# Nanobody design against a Hydrogenophaga LprI-like domain

The binder covered a largely helical surface on which aromatic and aliphatic side chains lay among glutamates and arginines. That surface belonged to the lysozyme inhibitor LprI-like N-terminal domain-containing protein from Hydrogenophaga, and the sequence used may represent a single domain. The binder was a nanobody (VHH) of 113 residues. Nothing was tested at the bench: all structures and effects on binding were computed.

Target sequence: MRRLAALLCLSLVVTASAAQAPDDLPKDCAKAETQRQLTACAYRDFEHAQAAYAAVFRDLAAGLDTARRTLLRTAQKDWLEYRTSTCEFEASAVRGGSAEPMVRLQCQTRVTRERTNELRRQLNCPEGDLSCLRPVRP

Starting nanobody: QVQLQESGGGLVQPGGSLRLSCAASGTLHKYGPVGWYRQAPGKERELVASIISLDGILYAESVEGRFTISRDNVKNTLYLQMNSLKPEDTAMYYCRDLNTESWGQGTQVTVSS

The two are predicted to dock like this:
Amino acid sequence: MRRLAALLCLSLVVTASAAQAPDDLPKDCAKAETQRQLTACAYRDFEHAQAAYAAVFRDLAAGLDTARRTLLRTAQKDWLEYRTSTCEFEASAVRGGSAEPMVRLQCQTRVTRERTNELRRQLNCPEGDLSCLRPVRP
Amino acid sequence: QVQLQESGGGLVQPGGSLRLSCAASGTLHKYGPVGWYRQAPGKERELVASIISLDGILYAESVEGRFTISRDNVKNTLYLQMNSLKPEDTAMYYCRDLNTESWGQGTQVTVSS
């Protein structure tokens, strides 16, 4: 309260940087202590995992013909439903508690990173591996 | 493929209120994260509020206590009630479904006397 008032009251220099009372930064994650801070760290971790997933999915899809791209998008739809159900199950242990959003986000991050690795195997498969799809040139 | 459309922005005096809406053409993710971000000129886009689960909401510290995020699953719409608006809240506001990487086009909020 006093610290916030001092920071906010004096600054029209409360520019973008002054909003620097941050925001639950990654640096703070090693020092995160409150449930709010822990949840914010989990949120950022999921944002990063989701971005990495999306990039790999986009790269893989871009190298596929239409029929295989359709199969990939079907698998993605089913996987998103799986992620939702699995993380609902894991978070149920803390349902109604203040830790529930953090536990759900941590589960979503783990499942998303696992899926990203699965998709990367398709992108980085060596020639001759029958389980891999080779990119199709446009 | 979810299309998102924000509305409800405008010009308002300091201390005023606005309610933003985000209509989705497809189904917003049942549990989230679905939320609002903003970008002021010359700044990076930043999180404002996100619904993470049925019970979980995360607010940026700068808006906590002044803004309220909510959703209506029947209307498939996300809302941001903004009270006690300050000039620092001036930005383009975007909604996002993090599960599908969907963004809206944005709605401008300007807080000035």
């Amino acid at each position: 309260m006093r610290r916030l008032a001092a920071l906010l009251c004096l600054s029209l220099v409360v520019t973008a940087s002054a909003a620097q009372a941050p925001d639950d930064l990654p640096k703070d994650c090693a020092k995160a202590e409150t449930q709010r801070q822990l949840t914010a760290c989990a949120y950022r971790d999921f944002e990063h995992a989701q971005a990495a997933y999306a990039a790999v999915f986009r790269d893989l899809a871009a190298g596929l013909d239409t029929a295989r791209r359709t199969l990939l998008r079907t698998a993605q739809k089913d996987w998103l439903e799986y992620r939702t159900s699995t993380c609902e199950f894991e978070a149920s242990a803390v349902r109604g508690g203040s830790a529930e959003p953090m536990v759900r986000l941590q589960c979503q991050t783990r499942v998303t990173r696992e899926r990203t690795n699965e998709l990367r195997r398709q992108l980085n498969c060596p020639e001759g591996d029958l389980s891999c799809l080779r990119p199709v040139r446009p | 493929q979810v299309q998102l459309q924000e509305s409800g922005g405008g010009l308002v005096q300091p201390g005023g209120s606005l309610r933003l809406s985000c209509a989705a053409s497809g189904t917003l993710h049942k549990y989230g994260p679905v939320g609002w971000y903003r970008q002021a000129p010359g700044k990076e886009r930043e999180l404002v509020a996100s619904i993470i689960s049925l019970d979980g909401i995360l607010y940026a510290e700068s808006v906590e206590g002044r803004f309220t995020i909510s959703r209506d699953n029947v209307k498939n719409t996300l809302y941001l009630q903004m009270n006690s608006l300050k000039p620092e809240d001036t930005a383009m506001y975007y909604c996002r479904d993090l599960n599908t990487e969907s963004w809206g086009q944005g709605t401008q909020v300007t807080v000035s006397s």

Residues are numbered sequentially along each chain, without an antibody numbering scheme. Every change was made in the binder, and each trial was compared with the parent sequence, meaning the best design up to that point.

## Trial 1: Y31N

Binder Y31, in CDR1, rested against target T84 and E88 and was changed to asparagine. The predicted effect was a tighter hold on the target, and Y31N entered the parent sequence.

The binder settled into a different position. N31 kept contact with T84 and hydrogen-bonded to target E81, while binder H29 moved from T84 to target K77 and L80. A small amide may have suited this polar stretch of helix better than a bulky ring.

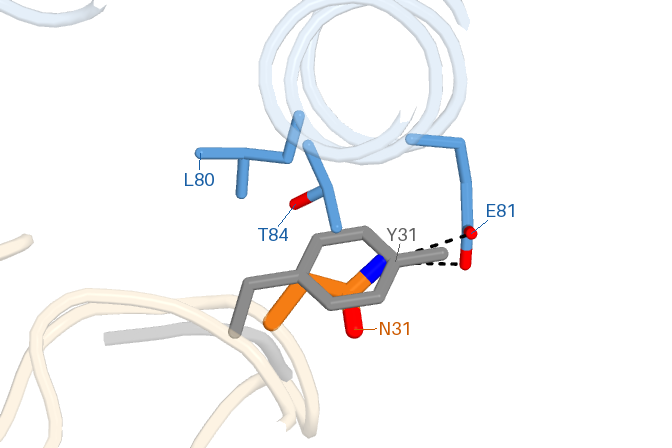
Y31N near target L80, E81 and T84, with the old binder overlaid on the new pose (old side chain gray, new one orange, target residues blue). These views use one predicted model apiece and draw its polar contacts as dashes; the description keeps to bonds found in a majority of the models.

## Trial 2: H29S

H29 in CDR1 now lay against target K77 and L80. The binder bearing serine there was predicted to stick less well than the parent sequence, so histidine stayed.

S29 had no lasting contact with the target, probably because it was too short to reach. A hydrogen bond gained between binder N99 and target R83 evidently did not compensate.

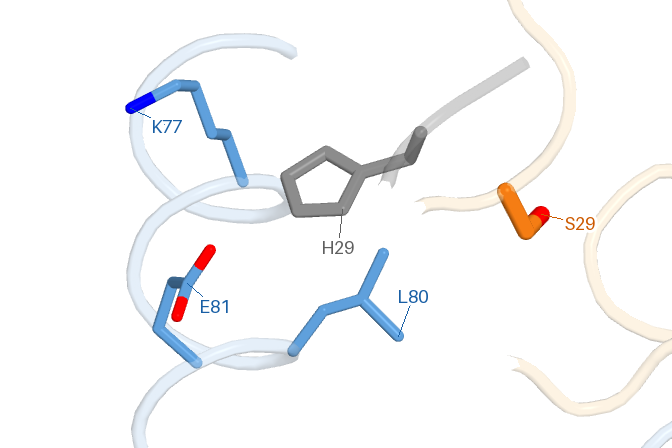
H29S beside target K77, L80 and E81.

## Trial 3: E101D

Binder E101, in CDR3, touched target A51 and A54. Applied to the parent sequence, E101D favored binding in the model and was carried forward.

D101 kept the negative charge but touched only A51. Elsewhere, binder N31 switched its hydrogen bond from target E81 to T84, binder H29 left target K77, and binder Y59 gained a backbone hydrogen bond to target R36. The local contacts did not explain the gain, which may have come from these wider adjustments.

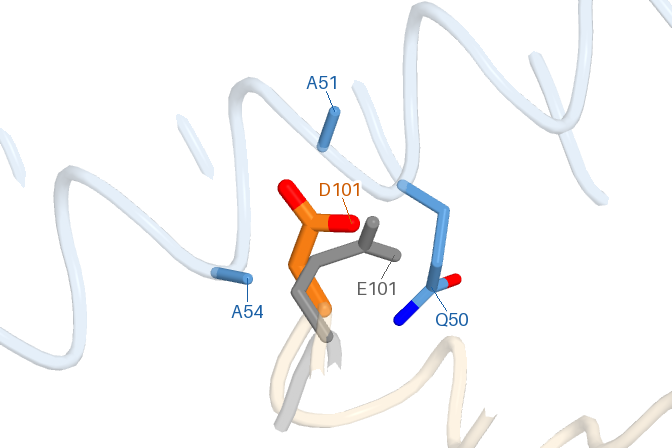
E101D beside target Q50, A51 and A54.

## Trial 4: H29S+P33A

Both changes lay in CDR1, where H29 touched target L80 and P33 touched target F46 and Q50. The pair was predicted to be strongly unfavorable for binding and was dropped.

S29 made no steady contact, and A33 retained only F46. The binder shifted, losing the salt bridge from its E61 to target R36 and the hydrogen bond from its N99 to target Q76. This trial could not divide the blame between the changes.

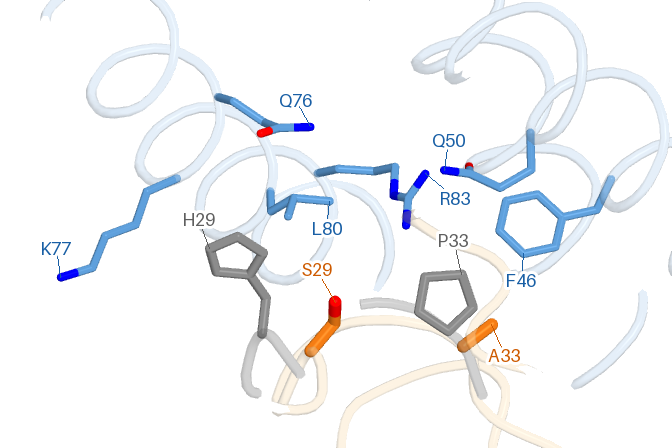
H29S+P33A among target F46, Q50, Q76, K77, L80 and R83.

## Trial 5: H29S

Serine alone replaced binder H29, which touched target L80 in the parent sequence now carrying D101. Modelled engagement of the target waned sharply, and the change was discarded.

S29 only grazed L80. Binder N31 also lost contact with target E81, and binder N99 its hydrogen bond to target Q76. Reaching L80 may have helped steady CDR1, and H29S by itself could have accounted for the previous loss.

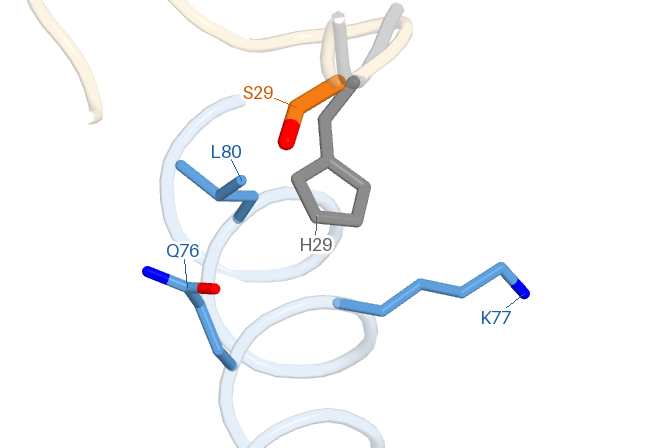
H29S beside target Q76, K77 and L80.

## Trial 6: N31V+R96Q

Binder N31 lay against target L80 and E81 and hydrogen-bonded to T84, while R96 in CDR3 formed a salt bridge with target E47. The N31V+R96Q variant was predicted to perform far worse than the parent sequence and was not kept.

In a displaced pose, V31 merely brushed target T84, E88 and R104, and Q96 found no stable partner. Valine has no side-chain hydrogen-bonding group and glutamine has no charge, so either change could have contributed.

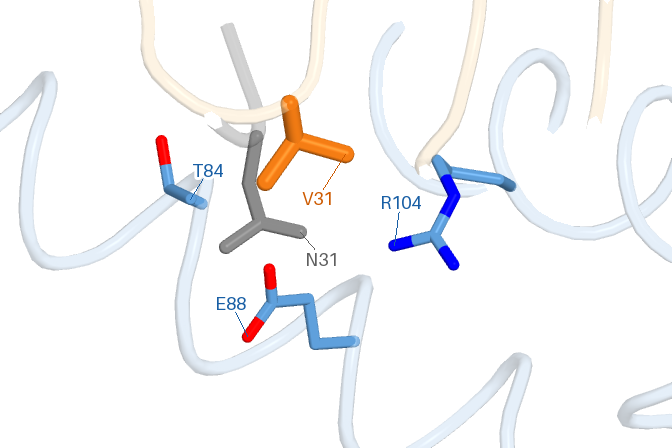
N31V near target T84, E88 and R104, with the old binder overlaid on the new pose.

## Trial 7: N31S+I52A

This trial shortened binder N31, which met target L80, E81 and T84, together with I52 in CDR2. I52 sat against target Y43, R104 and L105 and made a backbone hydrogen bond to Q108. The computed hold was much looser, and neither change was kept.

The variant could not be placed reliably, so its contacts were unknown. Losing isoleucine's hydrophobic bulk was a plausible cause, but its effect could not be separated from that of N31S.

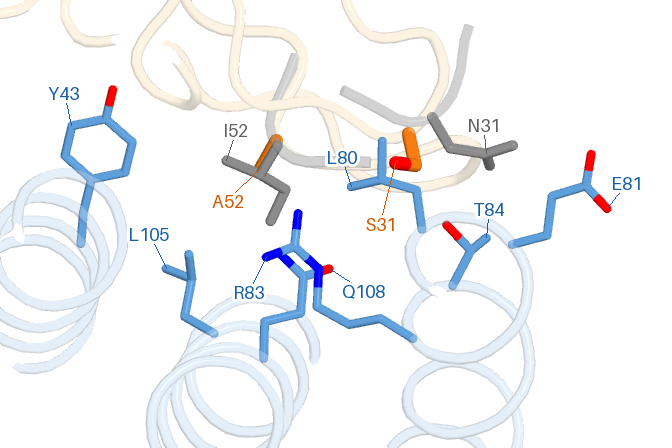
N31S+I52A overlaid on the parent's pose, with target Y43, L80, E81, R83, T84, L105 and Q108.

## Trial 8: L58F

Binder L58, in CDR2, nestled against target Y43 and P101. With phenylalanine there, the binder was expected to stick far less well than the parent sequence, and leucine stayed.

No trustworthy pose emerged. Both side chains are hydrophobic, so the larger, rigid ring may simply have been the wrong shape for the space.

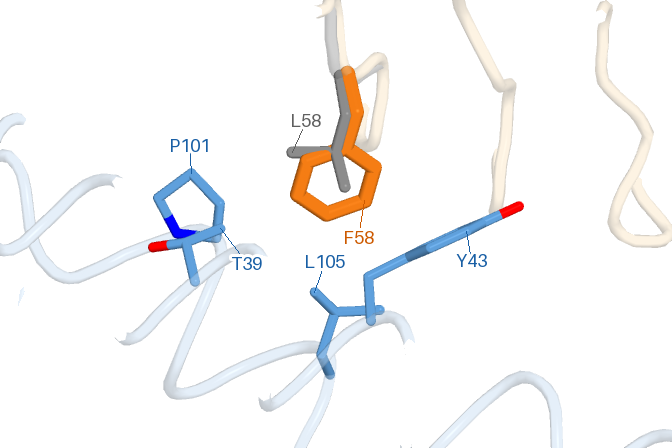
L58F overlaid on the parent's pose, with target T39, Y43, P101 and L105.

## Trial 9: P33A+G56Y

Binder P33 touched target F46 and Q50, while G56 in CDR2 scarcely reached target R104. Together, P33A+G56Y favored predicted binding, and both joined the parent sequence.

A33 kept F46, and Y56 lay against target E100, P101 and R104. Binder L47, L58 and L98 gained contacts with target P22, L105 and F46, respectively. A tyrosine ring can cover a proline and the long side chains beside it, which offered a likely explanation, although neither change was tested alone.

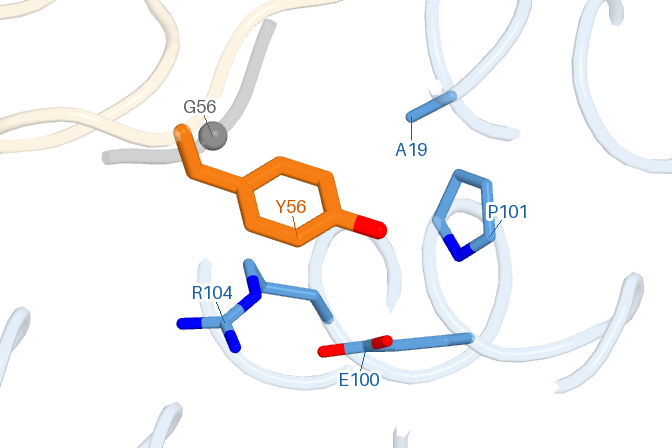
G56Y beside target A19, E100, P101 and R104.

## Trial 10: Y59Q

Binder Y59, in CDR2, made a main-chain hydrogen bond with the backbone of target A21, in a loop. Y59Q was computed to be about neutral for binding and was not adopted.

Q59 kept that bond and added a similar one with target A19, while binder L47 and L58 lost target P22 and L105. A contact made through the backbone probably depended little on the side chain.

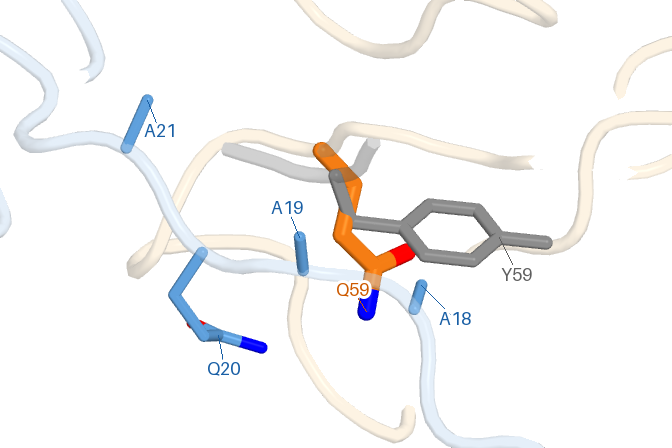
Y59Q beside target A18, A19, Q20 and A21.

## Trial 11: R96G

R96G removed the binder side chain that formed the salt bridge with target E47. Predicted engagement fell steeply, and arginine was retained.

G96 made no steady contact, and the binder moved, pulling its N31 away from target L80, E81 and T84. The charge pair may have positioned the whole interface, although glycine's flexibility could also have mattered.

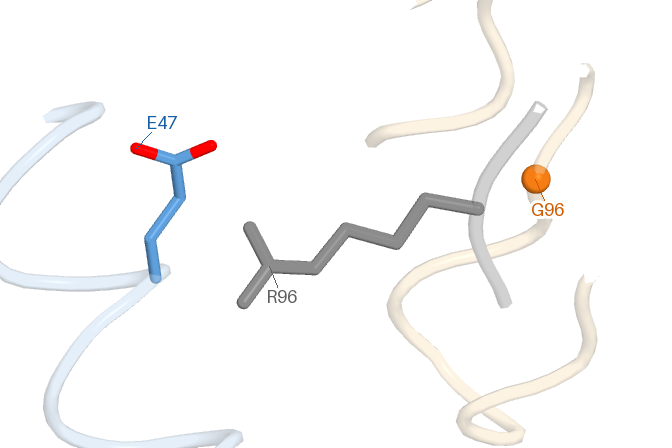
R96G beside target E47.

## Trial 12: T100R

Binder T100, in CDR3, had a backbone hydrogen bond with target R58. In the model, the T100R variant performed on par with the parent sequence, which stayed as it was.

R100 kept the same bond and found no new partner. The side chain apparently contributed little, even with a positive charge added.

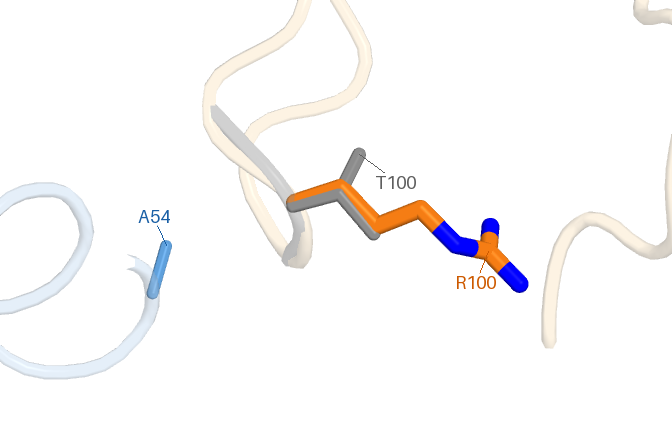
T100R beside target A54.

## Trial 13: G32Y

Binder G32, in CDR1, lightly touched target L80 and R83 and was changed to tyrosine. The predicted hold loosened greatly, so glycine stayed.

Y32 made no lasting contact. The binder shifted, and although its K30 gained a salt bridge with target E81, its H29 lost target L80 and its N31 lost E81. The loop may have needed glycine's small size or backbone freedom.

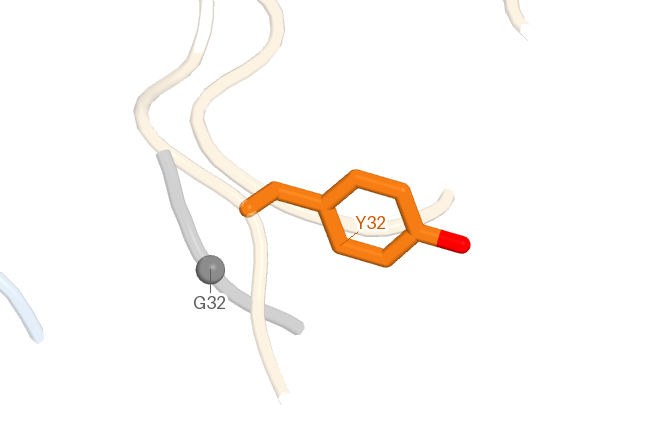
G32Y, with the old binder overlaid on the new pose and no target residue near enough to draw.

## Trial 14: H29N

Asparagine replaced binder H29, which rested on target L80. This binder was predicted to stick about as well as the parent sequence, and the change was not carried forward.

N29 still rested on L80, which serine had failed to do. Sufficient reach therefore seemed to matter more than the histidine ring itself.

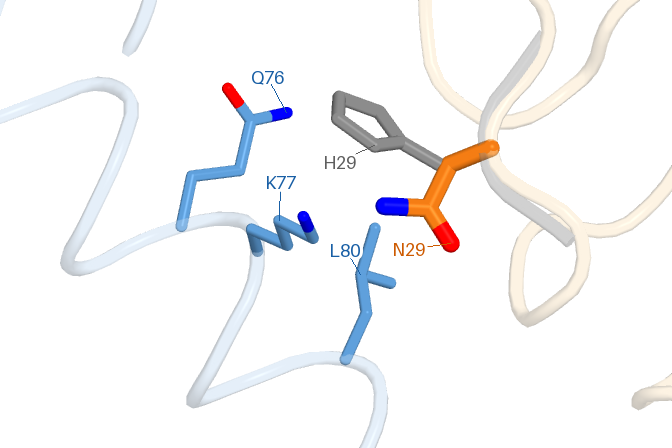
H29N beside target Q76, K77 and L80.

## Trial 15: R96M

Methionine replaced binder R96, the salt-bridge partner of target E47. The change strongly disfavored modelled binding and was rejected.

The binder could not be positioned with confidence. Methionine is long and flexible but neutral, so along with the glycine and glutamine variants it suggested that this position needed a positive charge.

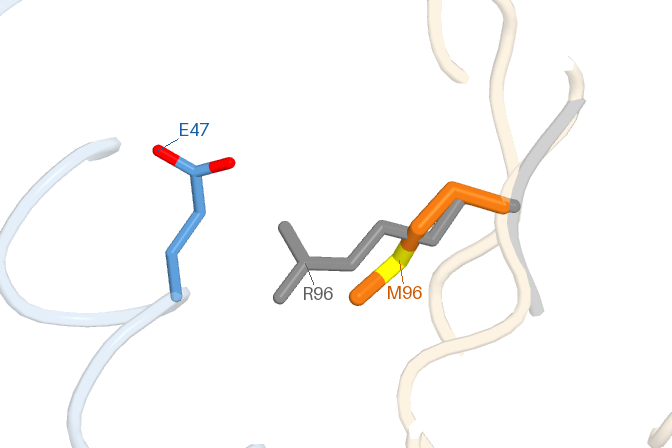
R96M overlaid on the parent's pose, with target E47.

## Trial 16: S53G

Binder S53, in CDR2, made only glancing contact with target T84, R104 and Q108. The predicted effect of S53G was roughly neutral, and serine stayed.

G53 still skimmed T84 and Q108, and binder I52 gained contact with target F46. The serine hydroxyl apparently added little in this pose.

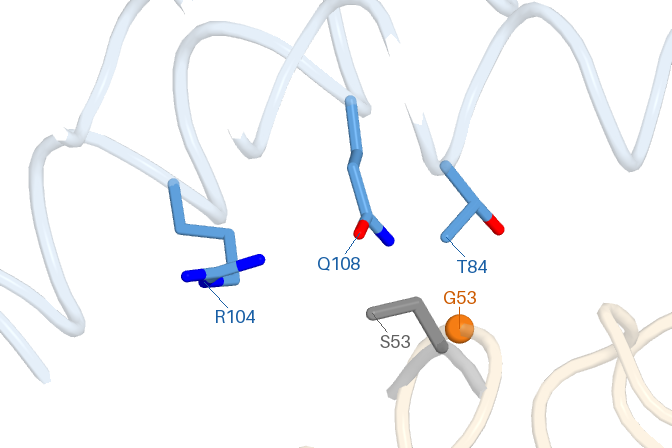
S53G beside target T84, R104 and Q108.

## Trial 17: N31L

Leucine replaced binder N31, which touched target L80 and E81 and hydrogen-bonded to T84. Computed engagement of the target weakened, and asparagine was retained.

L31 preserved the contacts with L80 and E81 but could not form the hydrogen bond, and binder L58 lost target L105. Since leucine is close to asparagine in size, the missing polar group was the likely cause.

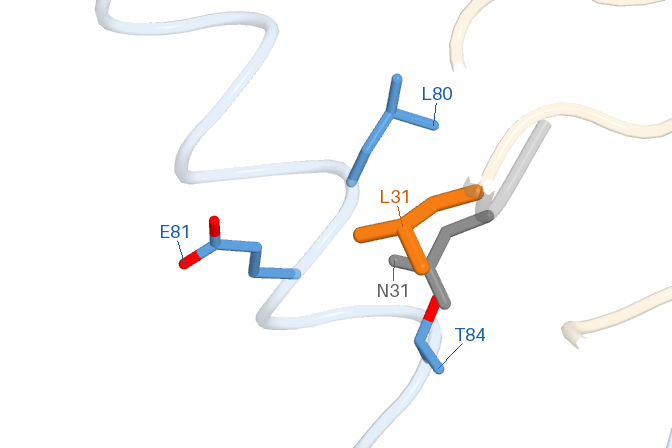
N31L beside target L80, E81 and T84.

## The resulting design

The best design was the one from trial 9, carrying Y31N+P33A+G56Y+E101D. It was predicted to bind far better than the starting nanobody, and its interface was modelled with confidence.

Final sequence: QVQLQESGGGLVQPGGSLRLSCAASGTLHKNGAVGWYRQAPGKERELVASIISLDYILYAESVEGRFTISRDNVKNTLYLQMNSLKPEDTAMYYCRDLNTDSWGQGTQVTVSS

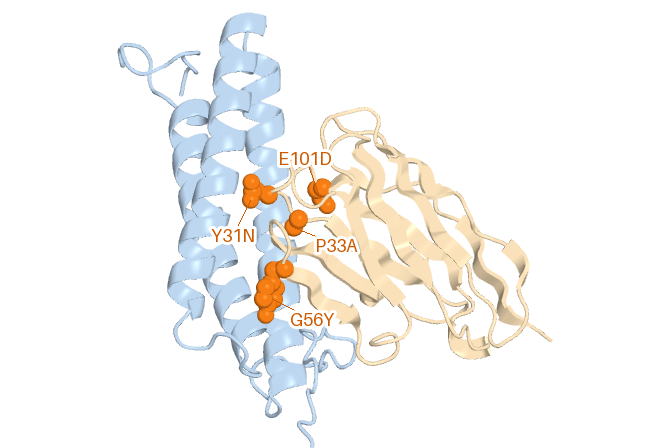
The whole complex, with the target pale blue, the binder pale orange and the side chains that differ from the start as orange spheres.

## What the target wanted from a binder

The predictions favored a positive charge at binder position 96, where arginine paired with target E47. They also favored hydrophobic cover over target Y43, P101 and L105, supplied by binder I52 and L58. Binder Y37 and S50 hydrogen-bonded to Y43, and binder L98 covered target F46, though none of these three was varied. Tyrosine at binder position 56, over target E100, P101 and R104, was favored in combination with alanine at 33.

In CDR1, the predictions favored asparagine at 31 to hydrogen-bond with target T84, glycine at 32, and histidine or asparagine at 29 to reach target L80. In CDR3, aspartate was preferred to glutamate at 101. Binder positions 53, 59 and 100 tolerated the replacements tried.

The changes to avoid, on these predictions, were a neutral residue at 96, serine at 29, leucine or a return to tyrosine at 31, and an aromatic ring at 32 or 58.